# Substitutions in an antibody Fv against an Acinetobacter Arm DNA-binding domain-containing protein

The target was an Arm DNA-binding domain-containing protein from Acinetobacter.

Target sequence: MSLTEIKVRQAHCKEKTCFLSDEDGLSLKIEPNGRKSWSYRYTDPKTKKRRRIQLGLYPDLSLKKARQVRDDFRDNNFCFEKET

Starting Fv, numbered sequentially along each chain: VH: QVQLQQSDAELVKPGASVKISCKASGYNSTKINIHWVKQKPEQGLEWIGYINIKKGTAKYNEKFKGKATLTADKSSSTAYMQLNSLTSEDSAVYFCKMNSYDYWGQGTTLTVSS VL: DIVMTQSQKFMSTSLGNRVSVTCKASQNIDFLVAWFQQKPGQSPKTLIYSASTAASGVPDRFTGSGSGTDFTLTINNVQSEDLAEYFCQQYLFPPETFGGGTKLEIK

Backbone model:
């Protein structure tokens, strides 16, 4: 399910870190102290391992900009499939 | 084997424009970003930008906006970089590379001389 | 822009030794660092990506480590063909930026 600006602004996690999913591997990480950061999860094409990177802090990085950074990263860093 | 083949060295006069090509082959992917990097003999490497060959969309280092124009021909898997209003500061070796960290082309030497 | 600093511009070593090339980022870039080898008159060759993952065909004696801001390329059992310049690069945030390079000489 996609996030909205309102959901991002109002999001809370009470006792432990939680994640609210956007689309295409992007999620909002929310810590109990109120810190919000953008997380992007992807599969490394060469090693096939799942990896997670942090794209930046909310509100410095808005939902719109976080989606842009995800898309730019994805376009730049998806490896080619090996020829068979 | 993946390969990036760049066009030959260029000798041009100040004020001219040049268009350097980078042909990609040996890959099996629909998502190819071709990055461009400048290297001067006494200086390090500078990232110019990239173009997505399929979409034709480009992103630029702000430093190179107005100097470089990136285009692509999807049918030939070829990316192009046009450099405008050339000065001696544009004399360098220009590399293309596939995505952020993958294969590098052989380089194209540009000499801007009167 | 993120500054990548390679504080050692020159290093000298002997065959068979172990050397470490360092790279420091001006801000946290997680593990999104690549290392390149460039021999004189040649294009760069990718050695390491994602801080520690070897590129295809790279000898096992090349290893990468680090995360956050401090990264290291280690060359074990240095060979004569390792005479080159080594660059780090961050590719998390545009503009992608490179270290100034470290030239390795072999006595």
């Amino acid at each position: 399910m996609s996030l909205t600006e309102i959901k991002v602004r109002q999001a809370h996690c009470k006792e432990k870190t939680c994640f609210l999913s956007d689309e295409d591997g992007l999620s909002l990480k929310i810590e109990p102290n109120g810190r919000k950061s953008w997380s992007y999860r992807y599969t490394d094409p060469k090693t096939k391992k799942r990896r997670r990177i942090q794209l930046g802090l909310y509100p410095d990085l808005s939902l719109k900009k976080a989606r842009q950074v995800r898309d730019d990263f994805r376009d730049n860093n998806f490896c080619f499939e090996k020829e068979t | 084997q993946v390969q990036l083949q760049q066009s030959d060295a260029e000798l041009v006069k100040p004020g001219a424009s040049v268009k350097i090509s980078c042909k990609a082959s040996g890959y099996n992917s629909t998502k190819i970003n071709i990055h461009w990097v400048k290297q001067k003999p006494e200086q390090g490497l500078e990232w110019i930008g990239y173009i997505n060959i399929k979409k034709g969309t480009a992103k630029y280092n702000e430093k190179f906006k107005g100097k470089a124009t990136l285009t692509a021909d999807k049918s030939s898997s070829t990316a192009y970089m046009q450099l405008n209003s050339l000065t001696s500061e544009d004399s360098a070796v220009y590399f293309c590379k596939m995505n952020s960290y993958d294969y590098w082309g052989q380089g194209t030497t540009l000499t801007v001389s009167s | 822009d993120i500054v990548m600093t390679q504080s050692q511009k020159f290093m000298s070593t002997s065959l068979g030794n172990r050397v470490s090339v360092t790279c420091k980022a001006s801000q946290n870039i997680d593990f999104l660092v690549a290392w390149f080898q460039q021999k004189p008159g040649q294009s760069p060759k990718t050695l390491i990506y994602s801080a520690s993952t070897a590129a295809s065909g790279v000898p096992d004696r090349f290893t990468g480590s680090g995360s956050g801001t401090d990264f290291t390329l280690t060359i074990n059992n240095v060979q004569s063909e390792d005479l080159a310049e080594y660059f780090c690069q961050q590719y998390l945030f545009p503009p992608e930026t490179f270290g100034g390079g470290t030239k390795l000489e072999i006595k």

All structures and outcomes described here were predicted by computer, and none was measured.

## Round 1: heavy-chain Y50M and light-chain D30L

Heavy-chain Y50, in CDR-H2, rested against target N76, and light-chain D30, in CDR-L1, hydrogen-bonded to the backbone of target Q54. Variant Y50M/D30L was predicted to be a compromised binder, so the starting design remained the baseline.

No reliable pose emerged. Leucine cannot form side-chain hydrogen bonds and methionine lacks tyrosine's flat ring, so either substitution could have been responsible.

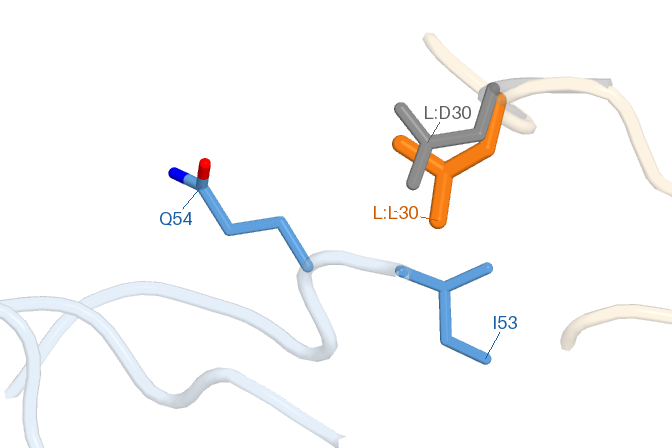
Light-chain D30L, laid onto the earlier design's pose, with the old side chain gray, the new one orange and target I53 and Q54 blue. The close-ups each come from a single predicted structure, whose polar contacts are dashed; the discussion ignores those that don't recur across predictions.

## Round 2: heavy-chain S100G

Heavy-chain S100, in CDR-H3, only grazed target N76 and N77. Carrying S100G, the binder formed a modelled interaction that roughly matched the baseline's, and the substitution was not kept.

Glycine still brushed target N76. Elsewhere, heavy-chain Y103 gained packing against target F80, while light-chain F93 lost its packing against target L55. The serine hydroxyl probably contributed little.

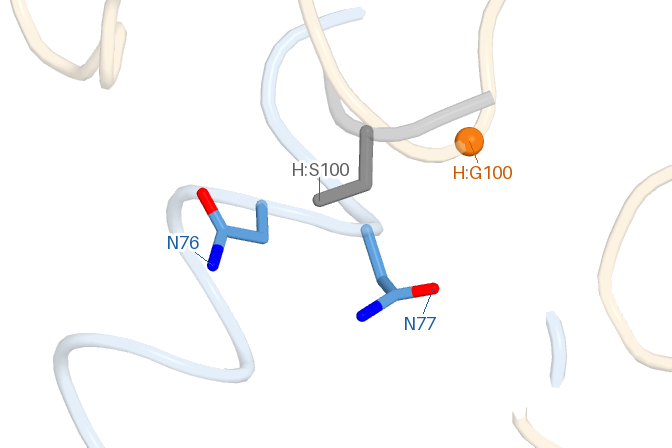
Heavy-chain S100G beside target N76 and N77.

## Round 3: light-chain F31I

Light-chain F31, in CDR-L1, lay against target R51 and I53. The F31I mutant was expected to bind much as the baseline did, and was set aside.

Isoleucine packed against target R51 alone. A smaller hydrophobic side chain apparently served about as well as the ring.

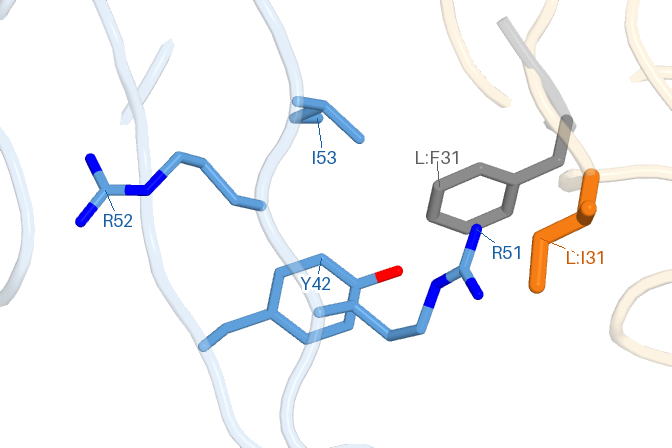
Light-chain F31I with target Y42, R51, R52 and I53.

## Round 4: heavy-chain Y27V

Heavy-chain Y27, in CDR-H1, leaned on target F80. In the prediction, variant Y27V behaved as a binder equivalent to the baseline, which stayed in place.

Valine also reached target F80, suggesting that this nonpolar contact did not require an aromatic partner.

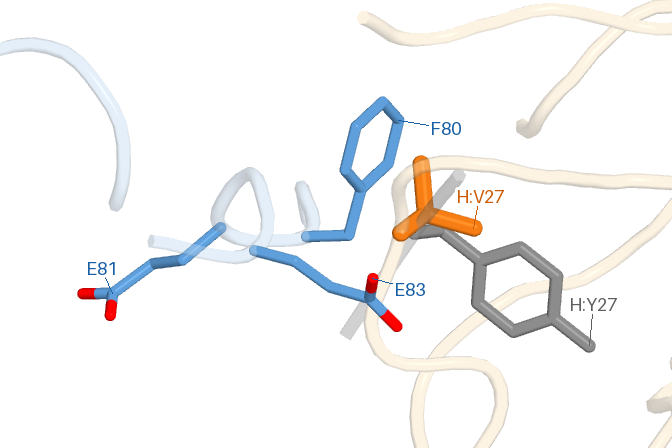
Heavy-chain Y27V near target F80, E81 and E83.

## Round 5: heavy-chain Y101K and light-chain F93D

Heavy-chain Y101, in CDR-H3, skimmed target N77, and light-chain F93, in CDR-L3, packed against target L55. With Y101K/F93D, the computed interaction was weaker than the baseline's, and both were dropped.

The variant could not be placed with confidence. Putting a carboxylate beside a leucine may have been costly, since charges resist leaving water, but the lysine could also have contributed.

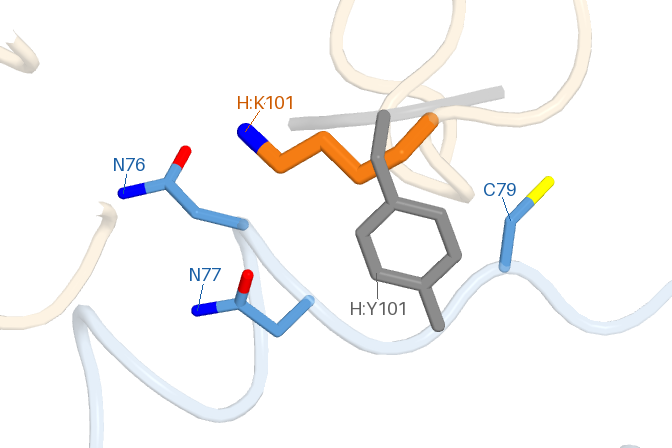
Heavy-chain Y101K with target N76, N77 and C79.

## Round 6: heavy-chain N33K and light-chain A55Y

Heavy-chain N33, in CDR-H1, packed against target D75 and hydrogen-bonded to its backbone and to target N76. Light-chain A55, in CDR-L2, hardly reached target K46. The N33K/A55Y mutant was predicted to bind less avidly than the baseline and was discarded.

Its binding geometry was uncertain. A long lysine would plausibly fail to reproduce asparagine's close hydrogen bonds, although the tyrosine's added bulk was not tested separately.

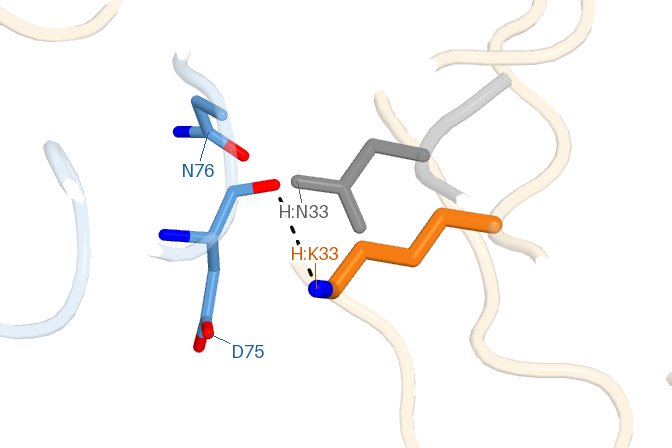
Heavy-chain N33K beside target D75 and N76.

## Round 7: heavy-chain H35F/K59Y

Heavy-chain H35, in CDR-H1, both packed against and hydrogen-bonded to target N76, while heavy-chain K59, in CDR-H2, formed a salt bridge with target D72. Variant H35F/K59Y was modelled as a poorer binder, leaving the baseline unchanged.

No dependable complex was obtained. Phenylalanine lacks histidine's hydrogen-bonding nitrogens and tyrosine lacks lysine's charge, so either loss might explain the result.

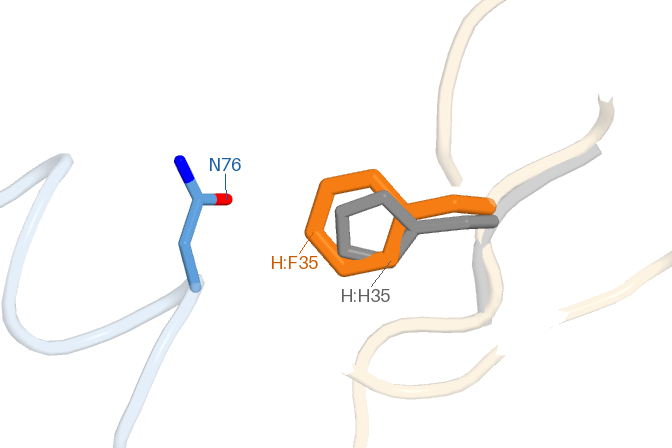
Heavy-chain H35F next to target N76.

## Round 8: heavy-chain Y101R and light-chain S56Q

Heavy-chain Y101 made only marginal contact with target N77, as did light-chain S56, in CDR-L2, with target K46. Carrying Y101R/S56Q, the binder had a weaker predicted interaction than the baseline, and neither substitution was retained.

The pose was unresolved, and such faint original contacts did not explain the decline. Together with round 5, it hinted that positive charge was unwelcome at heavy-chain position 101, though each round included another substitution.

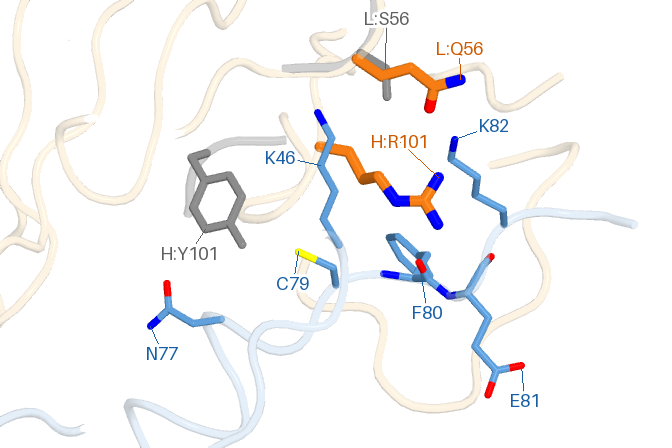
Heavy-chain Y101R and light-chain S56Q, laid onto the earlier design's pose, with target K46, N77, C79, F80, E81 and K82.

## Round 9: light-chain L32W/A54Q

Light-chain L32, in CDR-L1, nestled against target I53 and F73, and the backbone of light-chain A54, in CDR-L2, hydrogen-bonded to target K46. The L32W/A54Q mutant was expected to bind less tightly than the baseline and was not pursued.

It had no trustworthy pose. Tryptophan may have been too large for this hydrophobic patch, though an effect of the glutamine could not be excluded.

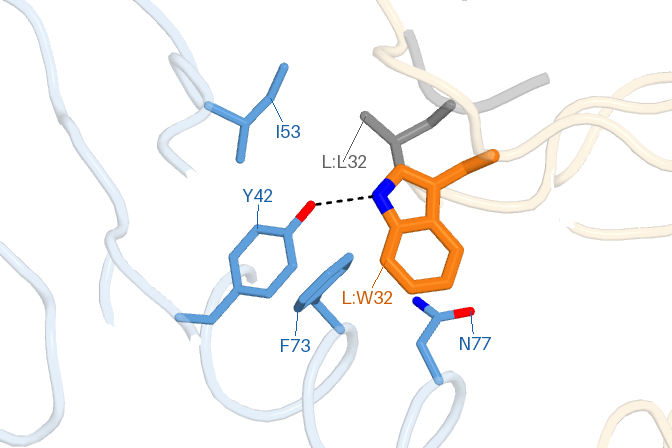
Light-chain L32W among target Y42, I53, F73 and N77.

## Round 10: heavy-chain H35F and light-chain Y49K

Heavy-chain H35 hydrogen-bonded to target N76, and light-chain Y49, a framework residue, lay against target K46. Variant H35F/Y49K was computed to be an impaired binder, so the baseline stood.

Again, no clear binding mode appeared. Both variants containing H35F had fared worse, consistent with a role for the histidine, but the new lysine might also have repelled target K46.

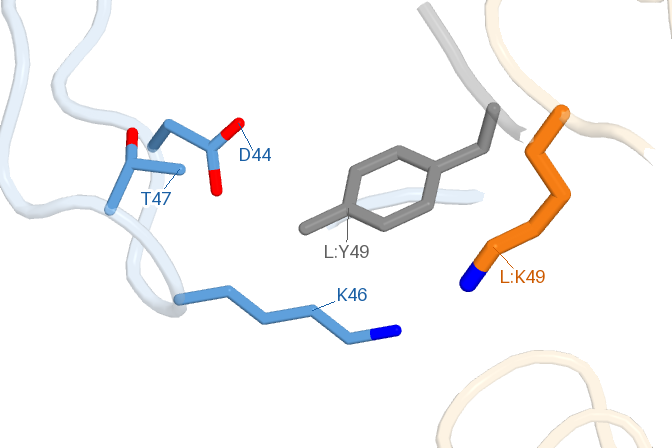
Light-chain Y49K with target D44, K46 and T47.

## Round 11: heavy-chain I53L and light-chain A54R

Heavy-chain I53, in CDR-H2, had no consistent contact with the target, while light-chain A54 made its backbone hydrogen bond to target K46. With I53L/A54R, the predicted interaction was about equal to the baseline's, and the pair was not adopted.

Neither new residue engaged the target steadily, but heavy-chain Y103 gained a hydrogen bond to target E81. The lost backbone bond was perhaps dispensable, or was offset by this gain.

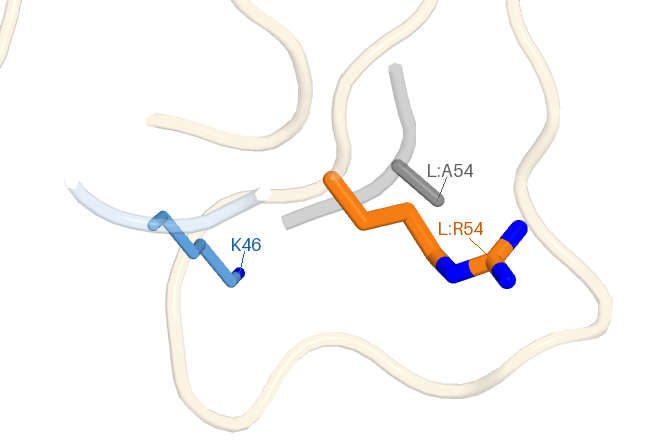
Light-chain A54R near target K46.

## Round 12: light-chain T53D

Light-chain T53, in CDR-L2, lightly touched target T47 and R51. The T53D mutant was predicted to bind more avidly and became the new baseline.

Aspartate formed salt bridges with target K49 and R51. It also sat near the negatively charged target D44, but attraction to the basic residues seemingly outweighed that repulsion. A marginal contact near charged residues had offered room for a complementary charge.

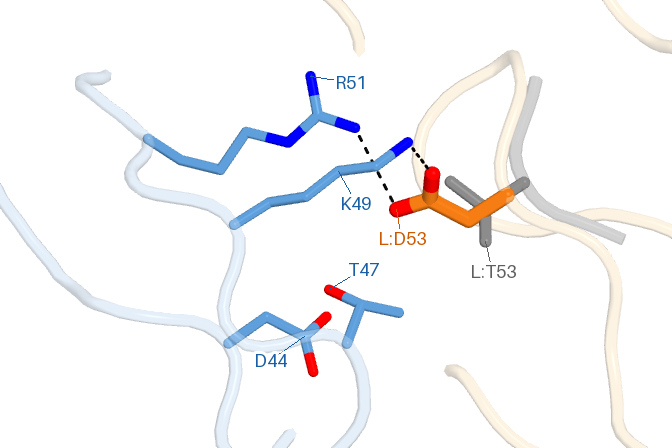
Light-chain T53D with target D44, T47, K49 and R51.

## Round 13: heavy-chain N52F/Y103S

In the new baseline, heavy-chain N52, in CDR-H2, hydrogen-bonded to target D75, and heavy-chain Y103, in CDR-H3, grazed target E81. Variant N52F/Y103S was predicted to be a weaker binder and was dropped.

Neither replacement held a steady contact, and the pose shifted. Heavy-chain H35 gained a hydrogen bond to the backbone of target N76, heavy-chain N99 another to target N77, and heavy-chain D102 a salt bridge with target K46. However, heavy-chain N33 and Y50 lost hydrogen bonds to target N76 and D72, respectively. The new contacts apparently did not compensate for the disrupted polar network.

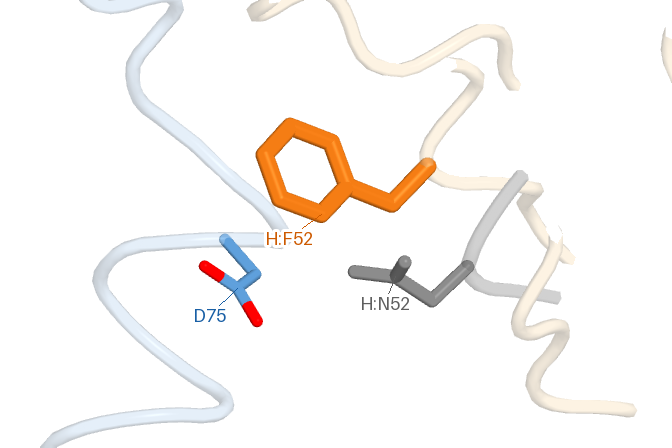
Heavy-chain N52F beside target D75.

## Round 14: light-chain L32I/Y91Q

Light-chain L32 packed against target I53 and F73, and light-chain Y91, in CDR-L3, against target N77. Carrying L32I/Y91Q, the binder formed a stronger modelled interaction, and both substitutions joined T53D in the baseline.

Isoleucine preserved the hydrophobic contacts, glutamine only brushed target N77, and light-chain E96 gained a hydrogen bond to target N76. Removing the ring may have made room for that bond, or isoleucine may have fitted better; the effects were not separated.

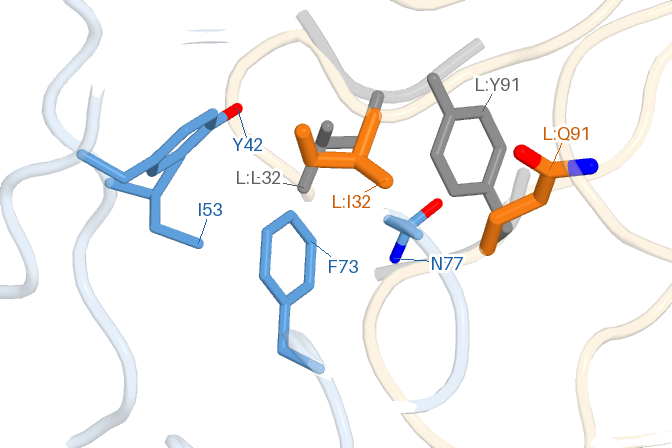
Light-chain L32I/Y91Q with target Y42, I53, F73 and N77.

## Round 15: light-chain F31I/F93H

Light-chain F31 rested against target R51 and I53, and light-chain F93 against target L55. The F31I/F93H mutant was expected to bind more avidly than the baseline, and both substitutions were kept.

Isoleucine retained the contacts with target R51 and I53. Histidine hydrogen-bonded to the backbone of target L55 and packed against target V69, while light-chain L92 lost its packing against target F73. A ring able to hydrogen-bond was a plausible source of the gain, since F31I alone had been neutral in round 3. That test used a different baseline, however, so the credit remained uncertain.

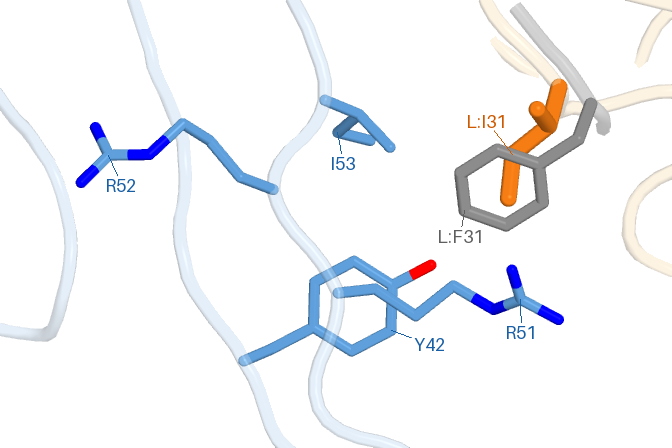
Light-chain F31I alongside target Y42, R51, R52 and I53.

## The final design

The best design carried light-chain F31I/L32I/T53D/Y91Q/F93H and the original heavy chain. It was predicted to be a far better binder than the starting Fv, with a confidently modelled interface.

Final sequence: VH: QVQLQQSDAELVKPGASVKISCKASGYNSTKINIHWVKQKPEQGLEWIGYINIKKGTAKYNEKFKGKATLTADKSSSTAYMQLNSLTSEDSAVYFCKMNSYDYWGQGTTLTVSS VL: DIVMTQSQKFMSTSLGNRVSVTCKASQNIDIIVAWFQQKPGQSPKTLIYSASDAASGVPDRFTGSGSGTDFTLTINNVQSEDLAEYFCQQQLHPPETFGGGTKLEIK

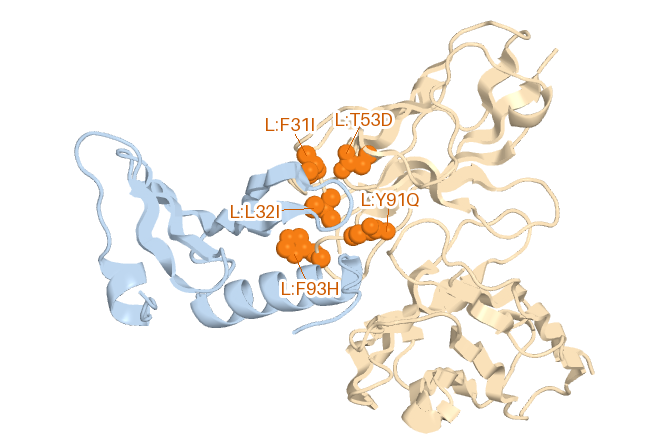
The whole final complex, with the target pale blue, the binder pale orange and the side chains that differ from the start as orange spheres.

## What this target wants from a binder

On the light chain, the predictions favored medium-sized hydrophobic residues at positions 31 and 32, covering target R51, I53 and F73, and an acidic residue at position 53, facing target K49 and R51. Light-chain D30 and H93 supplied hydrogen bonds to the target backbone at Q54 and L55. That histidine and light-chain Q91 were each favored as part of a pair.

On the heavy chain, the predictions favored keeping polar N33 and H35 against target N76, and basic K59 against target D72. In the final model, heavy-chain K31 also packed against target F80 and paired with target E83, despite the like charge of nearby target R74, while heavy-chain Y101 lay against target K46.

The changes to avoid were less certain, because every weaker prediction involved paired substitutions. They included removing the heavy-chain hydrogen-bonding groups around target D75 and N76, adding positive charge at heavy-chain 101 or light-chain 49, and placing leucine at light-chain 30, tryptophan at light-chain 32 or aspartate at light-chain 93.